# Changing a nanobody against acylphosphatase

The target is acylphosphatase from Atribacterota: MKYIQGRLVFRGRVQGVGFRYFVLKRASGFEVTGFVKNLYHGEVEVVAEGEKSEVESFFREIREGPVSASIRDIFEEWLPYSGNYETFQVEY

The starting nanobody, numbered sequentially along its chain: EVQLVESGGGLVQPGRSLTLSCAASGFTFRINGMGWYRQAPGKQRELVAAIFKESTYYADSVKGRFTISRDNAKNSIYLQMNSLRPEDTALYYCAAAVKGYRLPYWGQGTQVTVSS

Predicted starting complex, target first:
């Protein structure tokens, strides 16, 4: 059992295309907590923590984004488990 | 406020071993996960190993060679680095995820140089 936090930042035409809802819906299929948020410069940030295989599988499910998005780049980093999130939610 | 102090870095020959230590002080009861990052010149900082309770994580590049451990009584974590390679050369940072804080706390780093 391996607990971790992961962070993705999606760059491209990724805001205004239903990206956050796409991510939120997929999160319900995994045992993860965290958030999805639009960033100031037009990016979408996803933070998820939980058991490593759950976080990795969740990230794999969302990497393509919704059909209306055009993803140029994805930044990925891993962090120690924080325990700061009780659910997965959209942050504004 | 949490403070993290790393020690144990140095110059070693390839194939040798080294143990890093990180002691936490301050509001340590708020610390959840801890880990070791490394950053080589011109490269992005990467998580090398992390620990939370019985759970451990290792980057693929170090799996089988590095072991993270934690001593809660001493508020410390350790990184046992075996079979060191030149590509392990980096500044190694201790990090702690603190409840209520979105960003982890960082130590100052300890340099590990693997060279003949």
């Amino acid at each position: 059992m391996k607990y971790i936090q992961g962070r993705l930042v999606f760059r491209g035409r990724v805001q205004g295309v239903g990206f956050r809802y796409f991510v939120l819906k997929r999160a319900s299929g995994f045992e993860v907590t965290g958030f999805v948020k639009n960033l100031y410069h037009g990016e979408v940030e996803v933070v998820a923590e939980g058991e490593k295989s759950e976080v990795e599988s969740f990230f794999r499910e969302i990497r393509e984004g919704p059909v209306s998005a055009s993803i140029r780049d994805i930044f990925e980093e891993w962090l120690p488990y924080s325990g700061n999130y009780e659910t997965f939610q959209v942050e504004y | 406020e949490v403070q993290l102090v790393e020690s144990g870095g140095g110059l070693v020959q390839p194939g040798r071993s080294l143990t890093l230590s990180c002691a936490a002080s301050g509001f340590t009861f708020r610390i959840n996960g801890m880990g070791w990052y490394r950053q080589a010149p011109g490269k992005q900082r990467e998580l090398v190993a992390a620990i939370f309770k019985e759970s451990t994580y290792y980057a693929d590049s170090v799996k089988g060679r590095f072991t993270i451990s934690r001593d809660n009584a001493k508020n410390s974590i350790y990184l046992q680095m075996n079979s060191l390679r030149p590509e392990d050369t980096a500044l190694y940072y201790c990090a702690a995820a603190v409840k209520g804080y979105r960003l982890p706390y960082w130590g100052q780093g300890t340099q590990v140089t693997v060279s003949s």

Every structure and binding effect described here is a computed prediction, and none has been measured.

## Asparagine 32 to tyrosine, arginine 102 to asparagine

Computed binding goes down sharply, so the starting design remains the incumbent, the best design so far. There, Asn32 in CDR1 hydrogen-bonds to the backbone of target Ser82, while Arg102 in CDR3 rests against target Phe35 and forms salt bridges with Glu45 and Glu91. The variant has no reliable placement, possibly because it gives up these polar links.

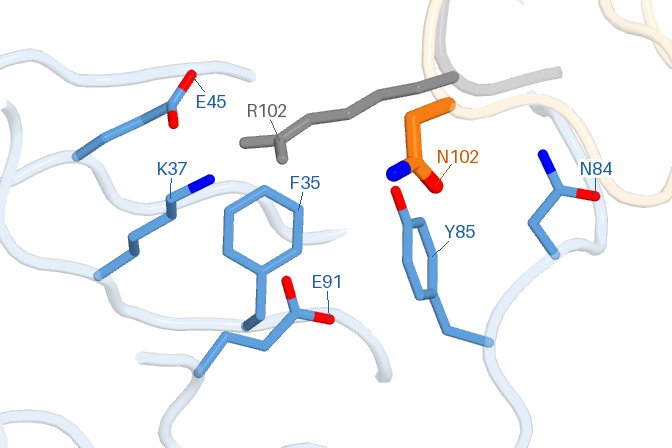
Arginine 102 to asparagine near target Phe35, Glu45 and Glu91, with the old side chain gray, the new one orange and target residues blue. These views use one predicted model apiece and draw its polar contacts as dashes; only those that persist from model to model count as bonds in the text.

## Asparagine 32 to aspartate, serine 55 to tyrosine

This pair sends computed binding far down. The incumbent's Ser55, in CDR2, hydrogen-bonds to the backbone of target Met1 and Tyr3. Tyrosine may be too large for that spot, but the variant's position is uncertain and the new charge at binder position 32 could also be responsible.

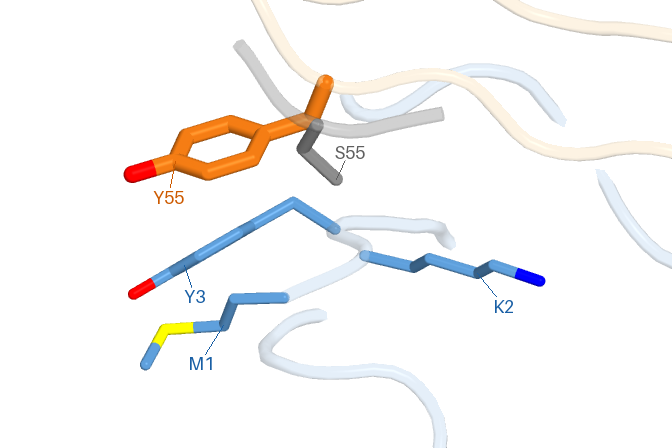
Serine 55 to tyrosine beside target Met1, Lys2 and Tyr3.

## Phenylalanine 52 to histidine, alanine 97 to glycine

Computed binding goes up, and this variant becomes the incumbent. His52 in CDR2 keeps the old ring's packing against target Tyr3 and Tyr81. In CDR3, Ala97 presses on target Pro80 and Ser82, whereas glycine only grazes them.

Removing the methyl group may let the surfaces settle differently: binder Asn32 gains contact with target Tyr81, and binder Ala95 with Pro80, although contacts with target Ile4 and Leu79 are lost. Neither change can be credited alone.

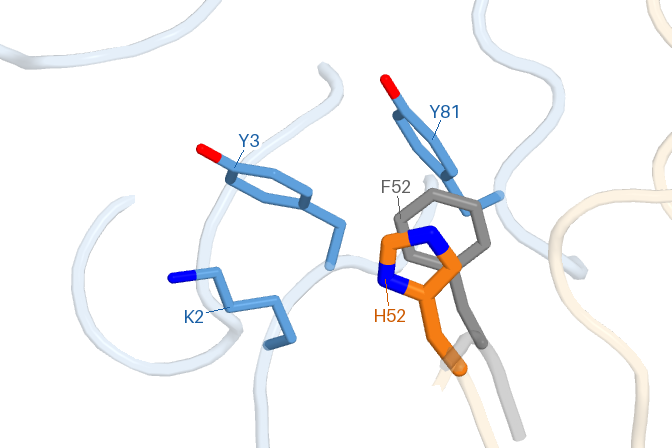
Phenylalanine 52 to histidine beside target Tyr3 and Tyr81.

## Tyrosine 57 to aspartate, tyrosine 101 to serine

Both changes are carried forward, as computed binding goes up. Tyr57 in CDR2 hydrogen-bonds to target Lys52, while aspartate forms salt bridges with both Lys52 and Lys2. A negative charge plausibly suits these lysines. Binder position 101 bonds to target Asn84 through its backbone, so serine keeps that link without a ring, and binder Val98 gains a similar bond.

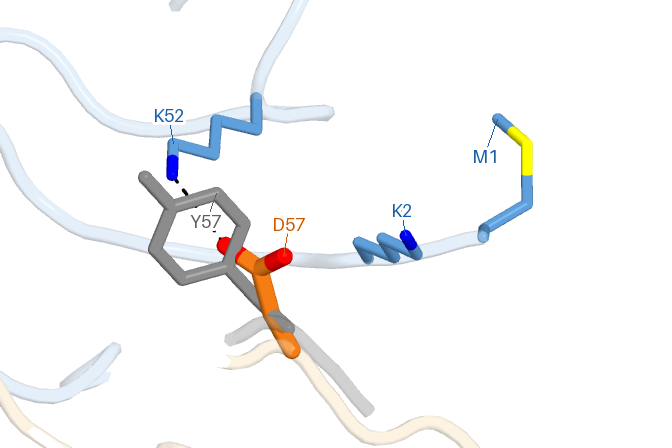
Tyrosine 57 to aspartate near target Lys2 and Lys52.

## Glycine 33 to tyrosine, arginine 102 to glutamine

Computed binding drops steeply, and no dependable complex emerges. Gly33 in CDR1 shares a backbone-to-backbone hydrogen bond with target Tyr81, a close approach that may leave no room for a ring. Glutamine also lacks the charge that pairs binder Arg102 with target Glu91.

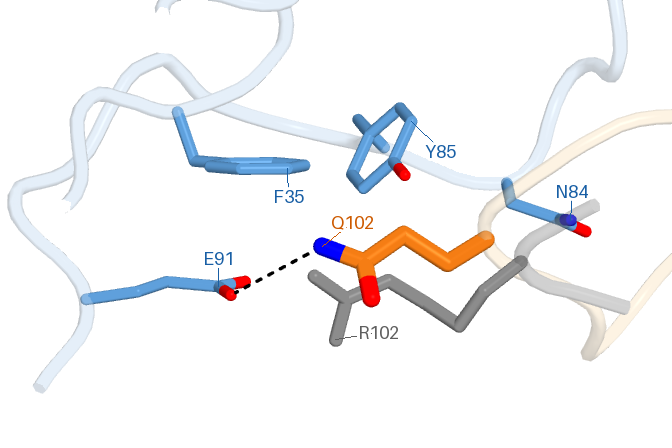
Arginine 102 to glutamine near target Phe35 and Glu91.

## Glycine 97 to serine, serine 101 to arginine

Here computed binding goes far down. Binder Ser97 adds packing against target Pro80 and Ser82 and a hydrogen bond to the Pro80 backbone, while binder Arg101 keeps the backbone bond to target Asn84. These contacts do not explain the loss.

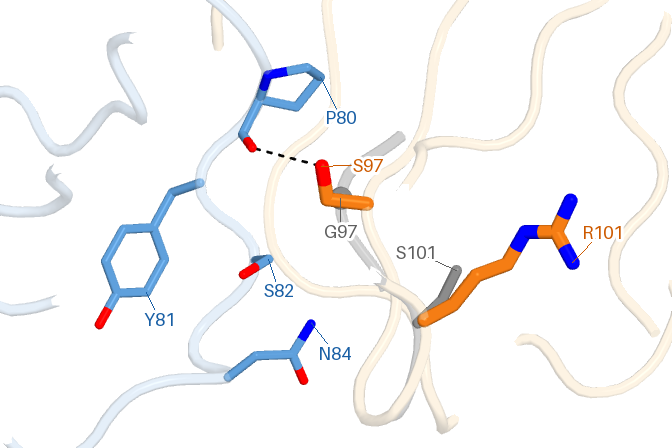
Glycine 97 to serine and serine 101 to arginine near target Pro80, Ser82 and Asn84.

## Glutamate 54 to aspartate, serine 55 to aspartate

Computed binding rises, making this the new incumbent. Binder position 54 has no stable target contact before or after. At 55, serine bonds to the backbone of target Met1 and lies against Lys2, and aspartate reverses those roles.

Binder Ala50 and Asp57 also gain contact with Met1, though Asp57 loses its salt bridge to target Lys2. The benefit may come from a better fit around the target's N-terminus.

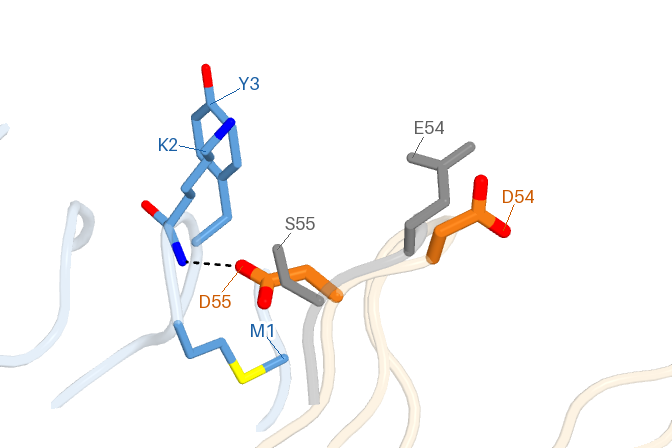
Serine 55 to aspartate and glutamate 54 to aspartate, with target Met1, Lys2 and Tyr3.

## Glycine 35 to aspartate, alanine 95 to asparagine

With these changes, computed binding goes down heavily. In the incumbent, Gly35 skims target Pro80 and Ala95 sits against it. The variant cannot be placed with confidence, but larger polar groups probably fit poorly against that nonpolar ring.

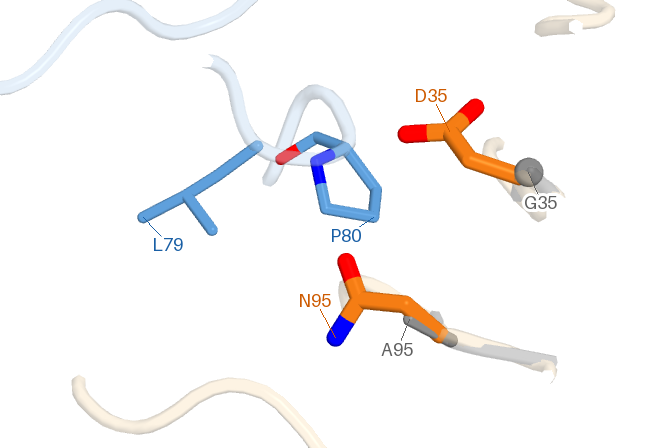
Alanine 95 to asparagine and glycine 35 to aspartate, overlaid on the earlier design's pose near target Leu79 and Pro80.

## Histidine 52 to glycine, glycine 97 to alanine

Computed binding falls far below the incumbent's, with no trustworthy arrangement of the partners. Glycine removes the binder ring that meets target Tyr3 and Tyr81. Since the starting design accommodates Ala97, the missing ring is the likelier cause, though it is not tested alone.

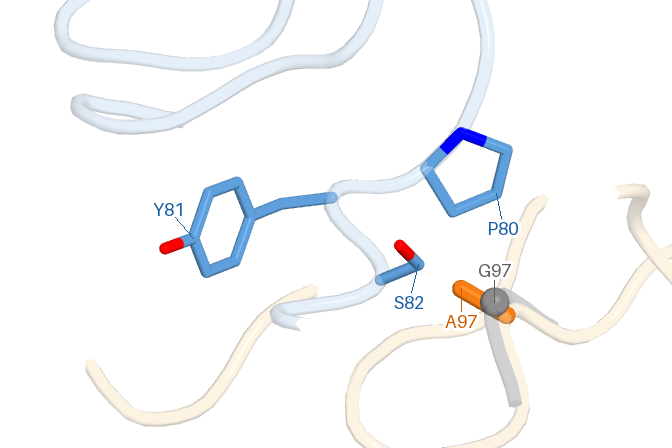
Glycine 97 to alanine beside target Pro80, Tyr81 and Ser82.

## Aspartate 55 to leucine, glycine 97 to tyrosine

The result is a large fall in computed binding. Leucine's side chain cannot replace the hydrogen bond from binder Asp55 to target Lys2, and tyrosine may crowd target Pro80 through Ser82. Both explanations are inferences, since the variant's placement is unresolved.

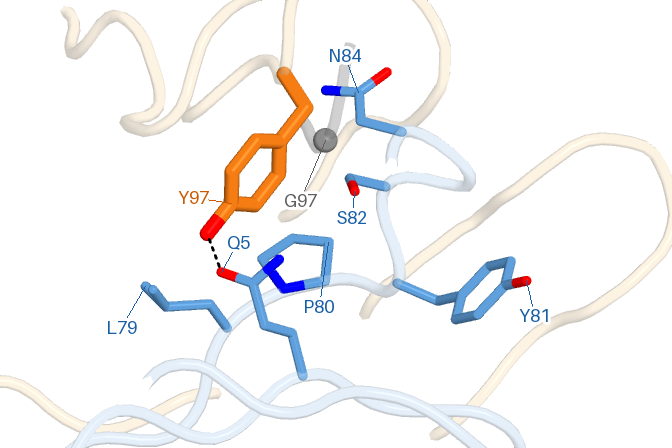
Glycine 97 to tyrosine near target Pro80, Tyr81 and Ser82.

## Asparagine 32 to aspartate, alanine 95 to proline

Computed binding goes down sharply, leaving no convincing complex. Binder Asn32 touches target Tyr81 and bonds to the Ser82 backbone. Aspartate has a similar shape but lacks the amide hydrogen-bond donor. Proline may separately distort the binder strand facing target Pro80.

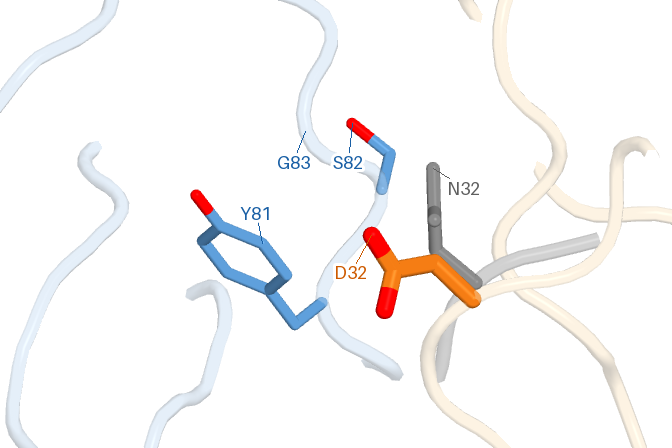
Asparagine 32 to aspartate beside target Tyr81, Ser82 and Gly83.

## Glycine 97 to proline, proline 104 to glycine

This exchange takes computed binding far down, and the bound geometry is uncertain. The incumbent's Pro104 rests on target Leu79, and its Gly97 lightly meets Pro80 through Ser82. Swapping rigid and flexible residues may reshape CDR3 as well as removing the ring that meets Leu79.

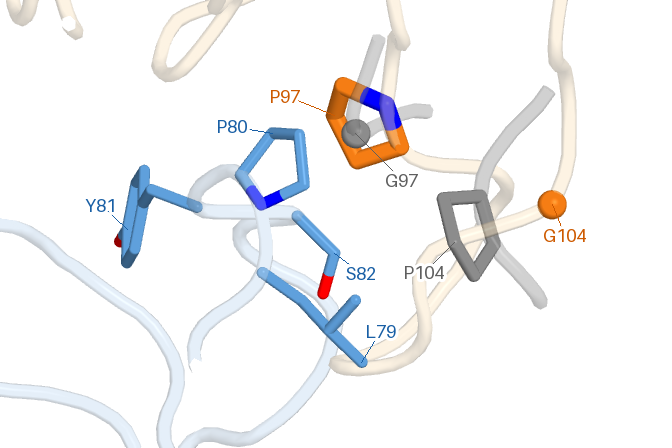
Glycine 97 to proline and proline 104 to glycine, overlaid on the earlier design's pose near target Leu79 through Ser82.

## Aspartate 55 to tryptophan, glycine 100 to histidine

Again computed binding drops a long way, without a reliable structure to inspect. Tryptophan may be too bulky for the place binder Asp55 occupies beside target Met1 and Lys2. Histidine could also disturb the loop where binder Gly100 makes a backbone bond to target Asn84.

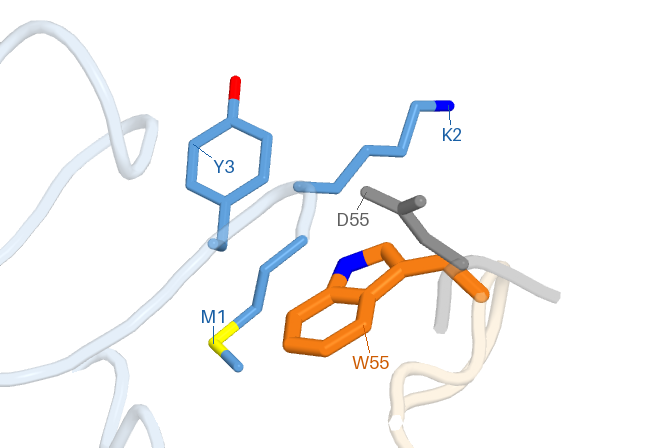
Aspartate 55 to tryptophan beside target Met1, Lys2 and Tyr3.

## Asparagine 32 to lysine, glycine 97 to serine

Computed binding goes down steeply. Binder Lys32 still touches target Ser82, but loses asparagine's hydrogen bond there and its contact with Tyr81. Framework Gln44 also loses its bond to the backbone of target Glu76. Binder Ser97 again bonds to target Pro80, showing that an added hydrogen bond need not mean a better design.

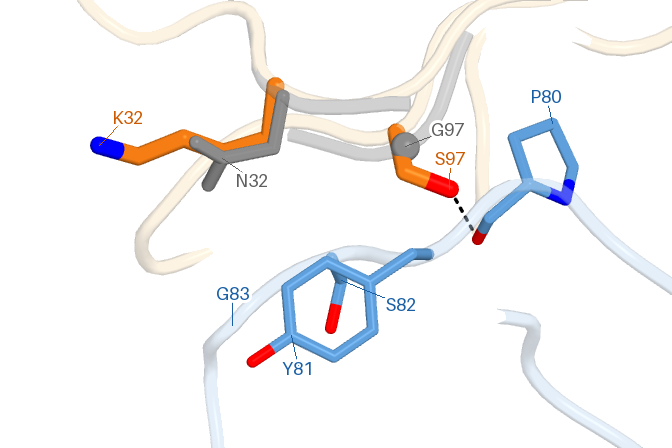
Asparagine 32 to lysine and glycine 97 to serine along target Pro80 through Gly83.

## Methionine 34 to valine, glycine 100 to tyrosine

For this variant, computed binding goes down. Binder position 34 only brushes target Pro80 with either side chain, and Tyr100 retains glycine's backbone bond to target Asn84. The contacts leave the decline unexplained.

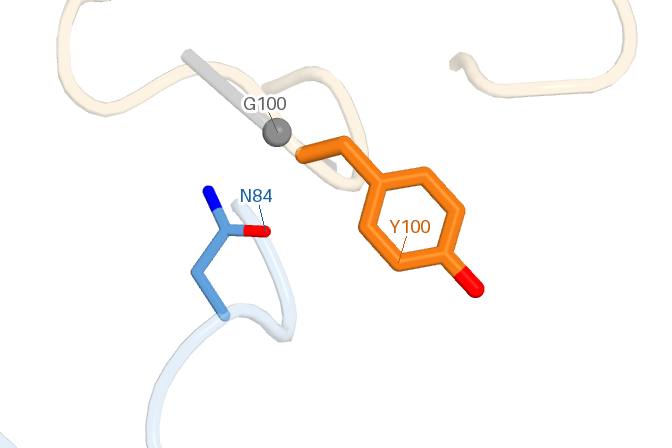
Glycine 100 to tyrosine beside target Asn84.

## Asparagine 32 to leucine, proline 104 to tyrosine

Computed binding goes far down, and the incumbent stands. Binder Tyr104 keeps proline's contact with target Leu79 and adds hydrogen bonds to Gln5 and the Pro80 backbone. Binder Leu32, however, touches only target Tyr81 and loses the Ser82 bond. That loss, or the removal of proline's rigidity, may outweigh the new contacts.

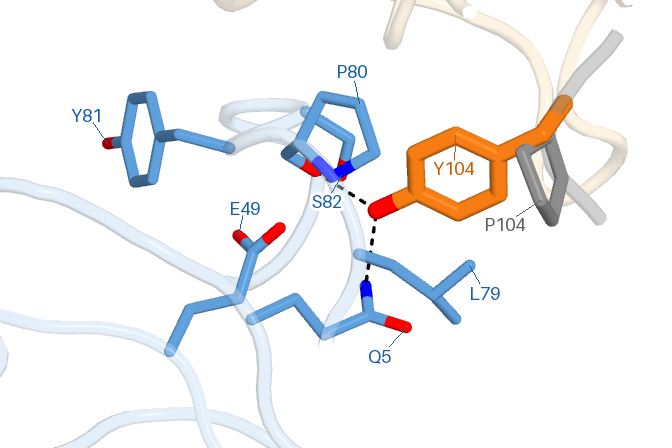
Proline 104 to tyrosine near target Gln5, Leu79 and Pro80.

## The resulting design

The best design overall is: EVQLVESGGGLVQPGRSLTLSCAASGFTFRINGMGWYRQAPGKQRELVAAIHKDDTDYADSVKGRFTISRDNAKNSIYLQMNSLRPEDTALYYCAAGVKGSRLPYWGQGTQVTVSS

It carries phenylalanine 52 to histidine, glutamate 54 to aspartate, serine 55 to aspartate, tyrosine 57 to aspartate, alanine 97 to glycine and tyrosine 101 to serine. Its computed binding is far above the starting design's, and its interface is predicted with confidence.

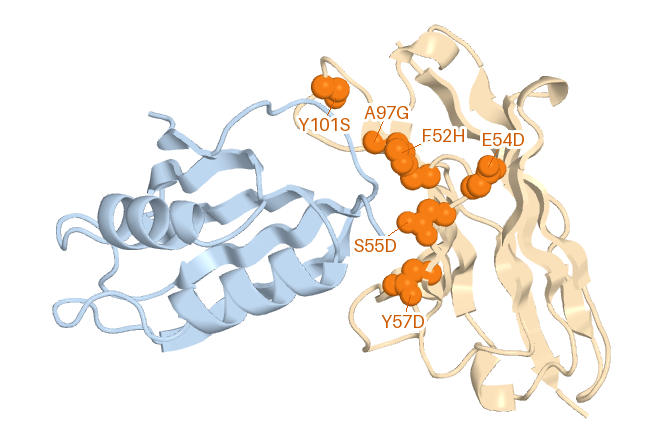
The final complex, with the target pale blue, the binder pale orange and side chains that differ from the start as orange spheres.

## What this target wants

The predictions favor a close fit along target Trp78 through Asn84, though changes come in pairs, so single-position preferences are inferred. Binder Asn32 and Gly33 hydrogen-bond to the backbone of this stretch, while small residues at 35, 95 and 97 leave room for target Pro80. The binder backbone at 98, 100 and 101 holds target Asn84. Binder Tyr37, Leu47, Pro104 and Trp106 supply nonpolar packing across target Trp78 through Pro80.

In CDR2, the predictions favor a ring at 52 against target Tyr3 and Tyr81, a short polar residue such as aspartate at 55 beside the target's N-terminus, and a negative charge at 57 facing target Lys52.

They argue against bulky side chains at binder positions 33, 55 and 100, and against enlarging Gly97. Every variant replacing binder Asn32, Arg102 or Pro104 also fares far worse, even though Arg102 has no steady contact in the final model.